# Editing an antibody against a PadR family regulator

The target is a PadR family transcriptional regulator from Luedemannella: MDTTQLLKGVLDLAVLAVLRDEDGYGYDILRRLRSSGLEEVGDASVYGTLRRLFQAGYLTTYVVPSEEGPHRKYYALNAAGRSQLATSGKVWRAFATTMDTILAERGATT

The starting antibody Fv is: VH: EVQLVESGGGLVQPGGSLRLSCAASGYTFTFRDMHWVRQAPGKGLEWVARVDPESGKTSYNQKFKGRFTLSVDNSKNTAYLQMNSLRAEDTAVYYCARHPIMWWGQGTLVTVSS VL: DIQMTQSPSSLSASVGDRVTITCRSSQSISYKNYKPALHWYQQKPGKAPKLLIYTVDRLKSGVPSRFSGSGSGTDFTLTISSLQPEDFATYFCSQQYTTPITFGQGTKVEIK

Backbone model:
């Protein structure tokens, strides 16, 4: 199993968490995810996730000027998005704890 | 967290030059544009310029007509404002601010006086 | 360039009062159905400006809920629902829709 398959389950949560920390535009969010250790995440995955979260009612958007070319489209969490992050974060932490317990061997190392 | 520290302000004669610095920390420097904004004593805020540290691309308030040049040194997480041909009306506190102008430094005073 | 005009230039109010400051842009700063890039800042003497509200009505994290923003088109409003001693300061609006980025001339809020 590669990290791409792991990402399928958690990318929504990761994008919500990045946006909780600071509003961002697509390329900005991609760079912040990669800088946090999700180095295999691609453009299409981030933009698809943003579209899905926006359609689900978790995000608002605004535009900010760019020196050349089109204005940048920024994404921000709304109240529903902050609630969804809190809920999904709890689910993830419970899941991660369970998986750590299952993966732990009696007297195991590494 | 995000911290911006300006330096390089001081007293300069009309026609002189000065280079301001803005040292950034608490985020990845190349991920966000840096702005300079000034405030003359007792006056409002005036946008000066911006730079994209990733590309080096800049935009300027045309009021300054090439007297000011904004640059970056990404190895030092620092933006620079080179100010030339200074005039008395350039006397102000100069702030750096990070895009989308949510974080500000404490400012550095530039005084242009004979 | 887009000029930002604030009203009033100054006001005096008592602790607990509702305060309203208006900001008018010289032209529309809307793009499609997005919220305008209209921001509000607070500045105390000798200090850097501090962001309160961005995109018309979104509070920056850590800003008290007594601050609110509203408006559309060319007319925007900052409201302080119950003025506190720490709120007397100068308030600026800003448009960041297009360059040059421009600021209102400021509104000084003084305590009676």
């Amino acid at each position: 199993m590669d990290t791409t398959q792991l990402l399928k389950g958690v990318l929504d949560l990761a994008v919500l968490a990045v946006l909780r920390d600071e509003d961002g535009y697509g390329y900005d969010i991609l760079r912040r995810l990669r800088s946090s250790g999700l180095e295999e995440v691609g453009d299409a995955s981030v933009y698809g996730t943003l579209r899905r979260l926006f359609q689900a009612g978790y995000l608002t958007t605004y535009v900010v000027p760019s020196e050349e070319g089109p204005h940048r489209k920024y994404y921000a969490l709304n109240a529903a998005g902050r609630s969804q992050l809190a809920t999904s974060g709890k689910v993830w932490r419970a899941f991660a704890t369970t998986m750590d317990t299952i993966l732990a061997e009696r007297g195991a190392t590494t | 967290e995000v911290q911006l520290v300006e330096s390089g302000g001081g007293l300069v004669q009309p026609g002189g030059s000065l280079r301001l610095s803005c040292a950034a920390s608490g985020y990845t420097f190349t991920f966000r544009d840096m702005h300079w904004v000034r405030q003359a004593p007792g006056k409002g805020l005036e946008w000066v310029a911006r730079v994209d540290p990733e590309s080096g691309k800049t935009s300027y308030n045309q009021k300054f007509k090439g007297r000011f040049t904004l640059s970056v040194d990404n190895s030092k997480n620092t933006a620079y404002l080179q100010m030339n041909s200074l005039r008395a009306e350039d006397t102000a506190v100069y702030y750096c601010a990070r895009h989308p102008i949510m974080w500000w430094g404490q400012g550095t005073l530039v005084t242009v006086s004979s | 360039d887009i000029q930002m005009t604030q009203s009033p230039s100054s006001l005096s109010a008592s602790v607990g009062d509702r305060v309203t400051i208006t900001c008018r842009s010289s032209q529309s700063i809307s793009y499609k159905n997005y919220k305008p890039a209209l921001h509000w800042y607070q500045q105390k003497p000798g200090k850097a400006p501090k962001l309160l509200i961005y995109t018309v009505d979104r509070l920056k994290s850590g800003v008290p809920s007594r601050f609110s923003g509203s408006g559309s088109g060319t007319d925007f409003t900052l409201t302080i629902s119950s003025l506190q001693p720490e709120d007397f300061a100068t308030y600026f609006c800003s448009q960041q829709y297009t360059t040059p980025i421009t600021f209102g001339q400021g509104t000084k809020v003084e305590i009676k």

All structures and effects described here are computed predictions, not measurements.

## The Tyr62 strand and its neighbors

The first variant puts asparagine in place of H:Arg50, glutamate in place of H:Ser59 and asparagine in place of L:Tyr54 (H: and L: mark the antibody chains, each numbered sequentially; target residues have no prefix). It is predicted to perform on par with the starting design, which remains the working design. Both heavy-chain positions ease away from Glu67, and L:54 gives up its hydrogen bond to Asp23 and its packing against Tyr62. A new backbone hydrogen bond from L:Lys35 to Thr61 may compensate.

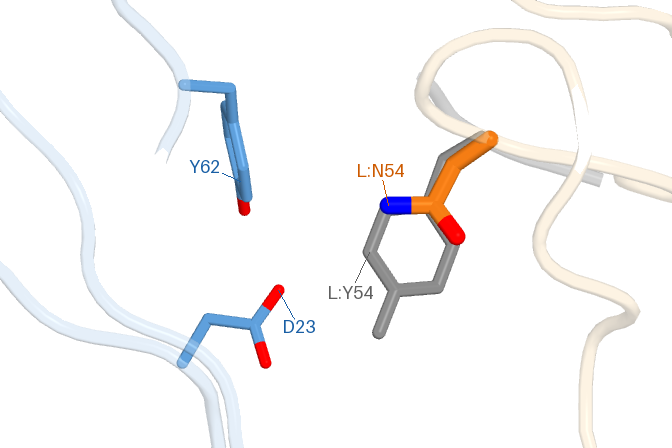
Asparagine in place of L:Tyr54 near Asp23 and Tyr62, with the old side chain gray, the new one orange and target residues blue. Only one of the repeated predictions is pictured each time, with dashes for its possible hydrogen bonds; the text follows the consensus of the predictions, so the two can differ.

With isoleucine in place of H:Thr28, glutamine in place of H:Phe31 and glutamate in place of L:Thr55, the modelled complex seems more loosely bound. No reliable pose emerges. H:Phe31 had rested against Arg31, Arg32 and Ser35 on a target helix, and L:Thr55 against Tyr62, so losing the ring or adding a charge could be responsible.

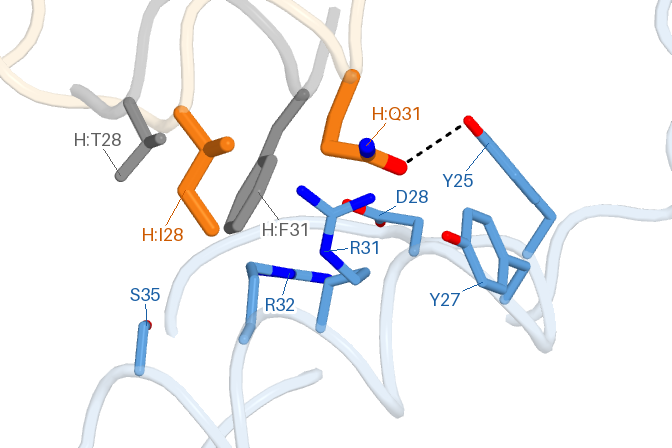
Glutamine in place of H:Phe31 and isoleucine in place of H:Thr28, with Arg31, Arg32 and Ser35.

Carrying arginine in place of H:Lys57 and asparagine in place of L:Thr55, the binder is predicted to perform like the working design, and neither edit is kept. The salt bridge to Glu68 passes from H:57 to H:Arg50, while asparagine lies against Tyr62 as threonine did.

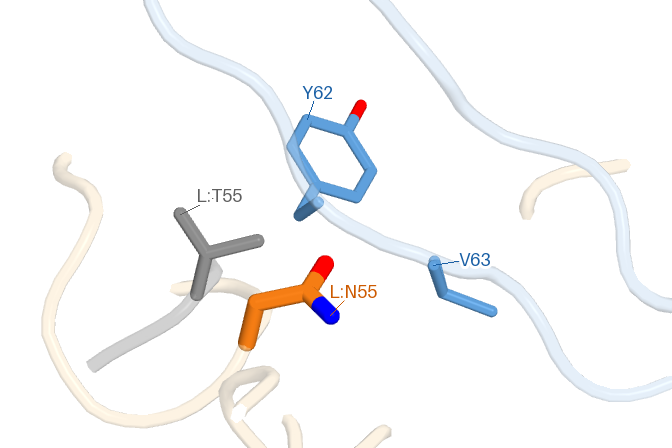
Asparagine in place of L:Thr55, beside Tyr62 and Val63.

Given phenylalanine in place of L:Tyr31 and tyrosine in place of L:Gln96, the model expects essentially unaltered binding. L:Phe31 keeps Val63 and adds His71, suggesting the hydroxyl is dispensable, and L:Tyr96 reaches Val64. The extra packing brings no clear benefit, so the working design stands.

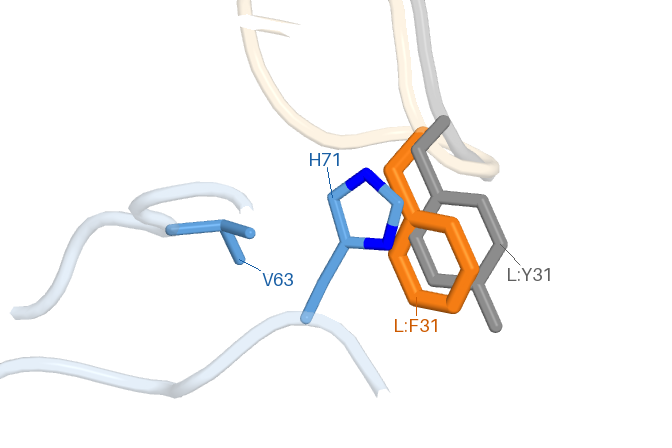
Phenylalanine in place of L:Tyr31 near Val63 and His71, with the old binder laid onto the new pose.

A variant with serine in place of H:Pro100 and asparagine in place of L:Thr55 is predicted to perform far better, and becomes the working design. Proline only grazed Glu22, serine makes no lasting contact, and L:55 stays against Tyr62. The pose shifts, however, settling H:His99 on Tyr74, L:Tyr31 on Pro65 and L:Arg58 on Tyr62. Removing proline's backbone constraint may let CDR-H3 sit better, although that edit is never tested alone.

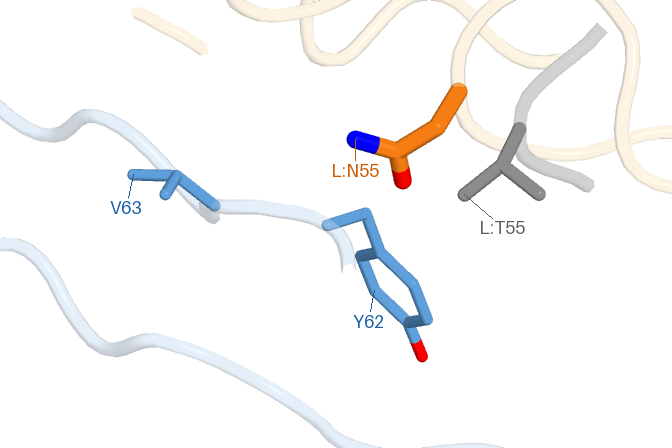
Asparagine in place of L:Thr55, with Tyr62 and Val63.

With glutamine in place of H:His99 and serine in place of L:Tyr34, the predicted complex seems much more loosely bound. Glutamine hardly reaches Tyr74, and serine trades Val63 for Tyr62 and a hydrogen bond to Thr61. The binder moves, gaining salt bridges to Arg72 but losing its packing on Pro65. The new polar contacts apparently cannot replace what the two rings provided.

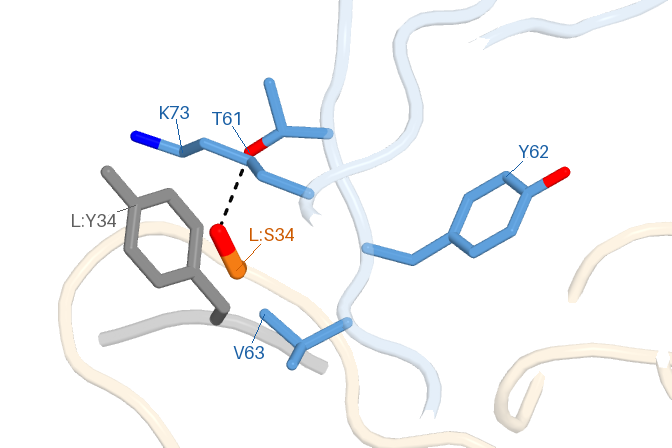
Serine in place of L:Tyr34 near Thr61, Tyr62 and Val63, with the old binder laid onto the new pose.

## The Glu68 loop and the Asp28 helix

With arginine in place of both H:Lys57 and L:Thr99, the binder is predicted to outperform the working design, and both edits carry forward. H:57 goes from brushing Glu68 to no steady contact. L:99 stays against Glu68, now hydrogen bonding through its own backbone. Arginine plausibly suits a loop bearing Glu67 and Glu68, though no new salt bridge appears at this stage.

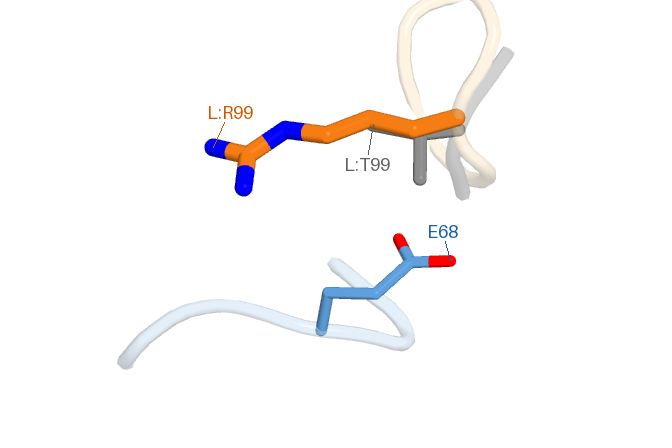
Arginine in place of L:Thr99, next to Glu68.

Given aspartate in place of H:Arg32, methionine in place of L:Ala37 and histidine in place of L:Thr98, the model expects greatly diminished binding and finds no dependable pose. H:Arg32 had formed salt bridges with Glu22 and Asp28 and a hydrogen bond to the Asp23 backbone, where aspartate would likely be repelled. The other edits could also contribute, since L:Ala37 sat near Val64 and L:Thr98 bonded to Glu67.

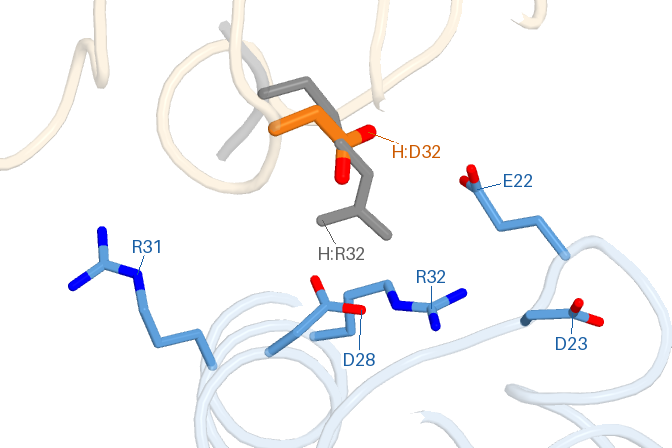
Aspartate in place of H:Arg32, with Glu22, Asp23 and Asp28.

The variant with leucine in place of H:Phe31 and serine in place of L:Thr98 is predicted to perform far worse. In a shifted pose, leucine touches Asp28 and Arg31 but loses Arg32, Ser35 and the backbone hydrogen bond to Arg31. Serine lets go of Glu67. Even these conservative edits seem to cover too little of the target.

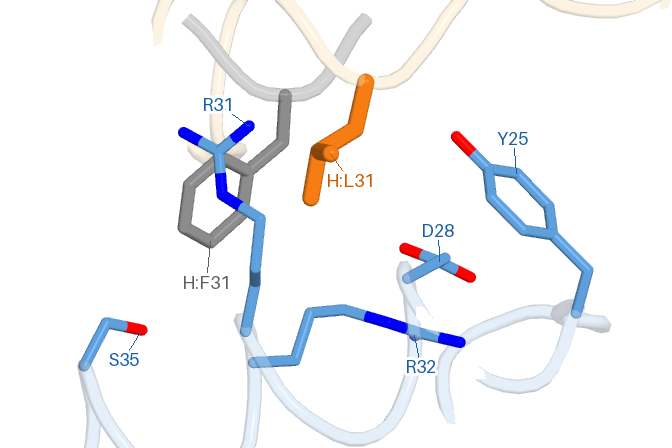
Leucine in place of H:Phe31, with Asp28, Arg31, Arg32 and Ser35.

With tyrosine in place of H:Arg32, asparagine in place of H:His99 and histidine in place of L:Tyr31, the modelled complex seems far more loosely bound. The edits remove the charge facing Glu22 and Asp28, the ring on Tyr74, and the tyrosine on Pro65 and His71. Without a trustworthy pose, their effects cannot be separated.

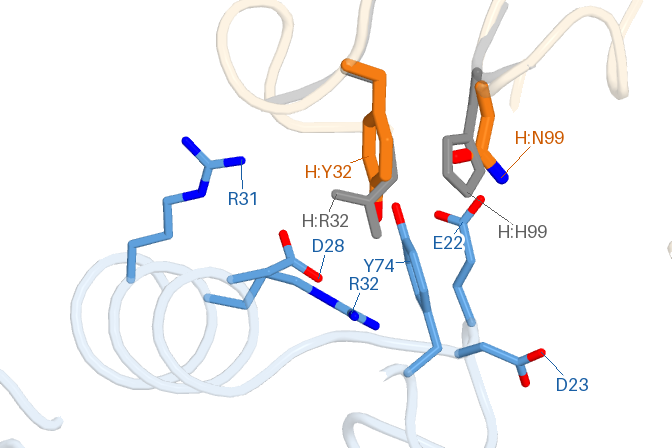
Tyrosine in place of H:Arg32 and asparagine in place of H:His99 near Glu22, Asp28 and Tyr74, with the variant laid onto the earlier pose.

## Val64, Glu22 and the helix face

With isoleucine in place of H:Thr28, threonine in place of L:Lys35 and leucine in place of L:Ala37, the binder is predicted to outperform the working design and replaces it. H:28 still only skims Ser35, and L:35 loses its faint contact with Val63 and Pro65. Leucine packs against Val64, which alanine scarcely reached, while H:Glu54 settles against Tyr27. The hydrophobic match at Val64 is a plausible cause, but it is not isolated.

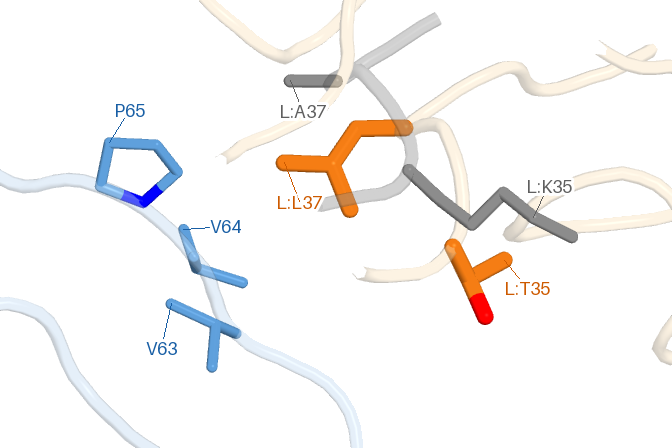
Leucine in place of L:Ala37 and threonine in place of L:Lys35, with Val63, Val64 and Pro65.

Given histidine in place of H:Arg32, aspartate in place of L:Tyr34 and threonine in place of L:Arg99, the model expects sharply diminished binding. Histidine, shorter and mostly neutral, loses the salt bridges to Glu22 and Asp28. L:99, which by now bridges to Glu67, is left with a hydrogen bond. Aspartate keeps Tyr62 and Val63 and bonds to the Val63 backbone, so the lost charge pairs are the likelier explanation.

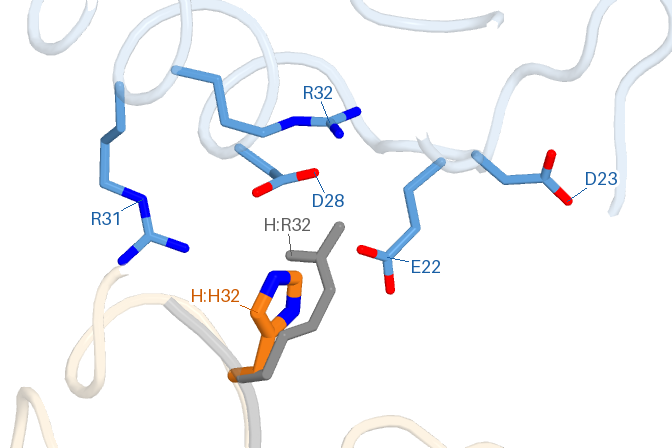
Histidine in place of H:Arg32, with Glu22, Asp23 and Asp28.

The variant with tryptophan in place of H:Phe31 and tyrosine in place of H:Trp103 is predicted to perform worse. H:Trp31 covers the same three helix residues but lacks the backbone hydrogen bond to Arg31, and H:Glu54 loses Tyr27. The smaller ring at H:103 draws back from Glu22. Ring size may matter at both sites.

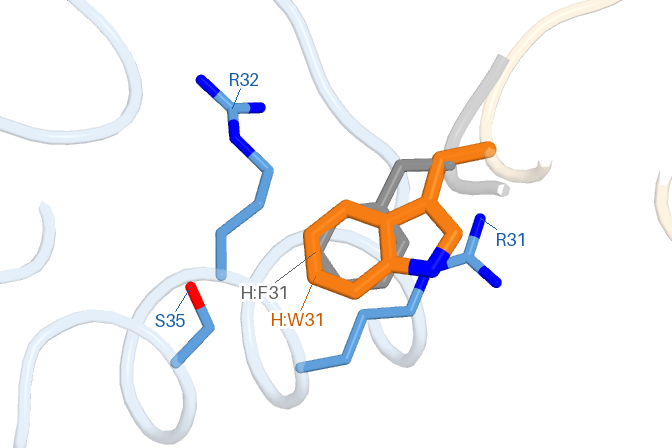
Tryptophan in place of H:Phe31, with Arg31, Arg32 and Ser35.

With tyrosine in place of H:Ile28, methionine in place of H:Phe31 and phenylalanine in place of L:Tyr54, the predicted complex seems much more loosely bound. H:Tyr28 takes over Arg32 and Ser35, while methionine moves to Tyr25 and Tyr27, and H:Glu54 again loses Tyr27. L:Phe54 has no hydroxyl to bond with Asp23. That bond was lost earlier with no net cost, which points toward the rearranged helix contacts.

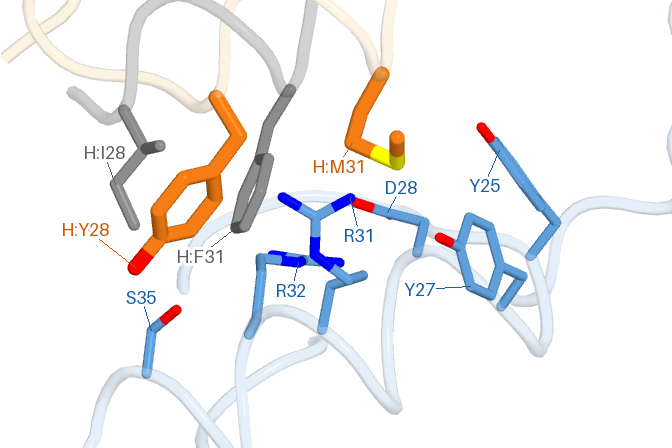
Methionine in place of H:Phe31 and tyrosine in place of H:Ile28, with Tyr25, Tyr27, Arg32 and Ser35.

Carrying glutamine in place of H:Arg98 and histidine in place of L:Tyr97, the binder is predicted to underperform the working design by a wide margin. Histidine keeps the contact with Pro65. Glutamine loses the salt bridge to Glu22, and H:Arg32 slips off the Asp23 backbone. A new hydrogen bond from H:His99 to Glu22 seems a poor substitute for the charge.

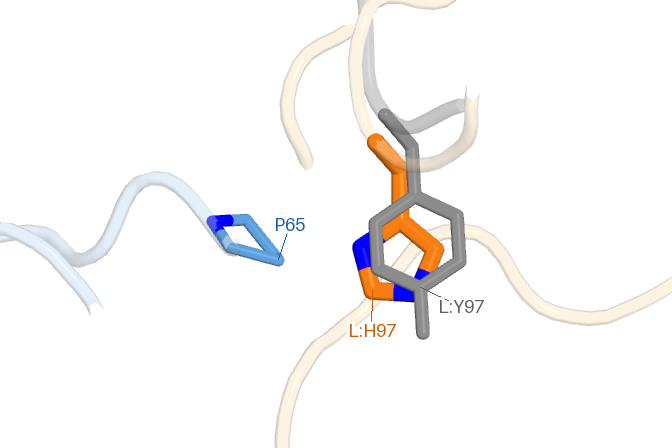
Histidine in place of L:Tyr97, against Pro65.

## What this target wants

The best design carries H:Ile28, H:Arg57, H:Ser100, L:Thr35, L:Leu37, L:Asn55 and L:Arg99. It is predicted to bind far better than the start, with a confidently modelled interface: VH: EVQLVESGGGLVQPGGSLRLSCAASGYIFTFRDMHWVRQAPGKGLEWVARVDPESGRTSYNQKFKGRFTLSVDNSKNTAYLQMNSLRAEDTAVYYCARHSIMWWGQGTLVTVSS VL: DIQMTQSPSSLSASVGDRVTITCRSSQSISYKNYTPLLHWYQQKPGKAPKLLIYNVDRLKSGVPSRFSGSGSGTDFTLTISSLQPEDFATYFCSQQYTRPITFGQGTKVEIK

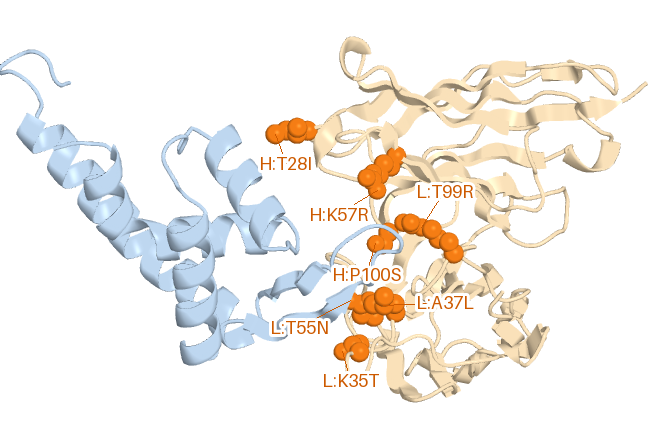
The final complex, with the target pale blue, the binder pale orange and side chains that differ from the start as orange spheres.

The predictions favor arginines facing the acidic patches: H:Arg32 at Glu22 and Asp28, H:Arg98 at Glu22, and L:Arg99 at Glu67. On the helix, they favor phenylalanine at H:31 across Arg31, Arg32 and Ser35, with H:Glu54 bonding to Tyr27 and Arg31. They also favor rings at H:99 against Tyr74, H:103 against Glu22 and L:34 against Tyr62 and Val63, along with leucine at L:37 on Val64 and serine over proline at H:100.

The main things to avoid are neutralizing or reversing those arginines and replacing H:Phe31, since every such variant is predicted to bind less well. Because the edits always came in groups, each single-position preference remains an inference.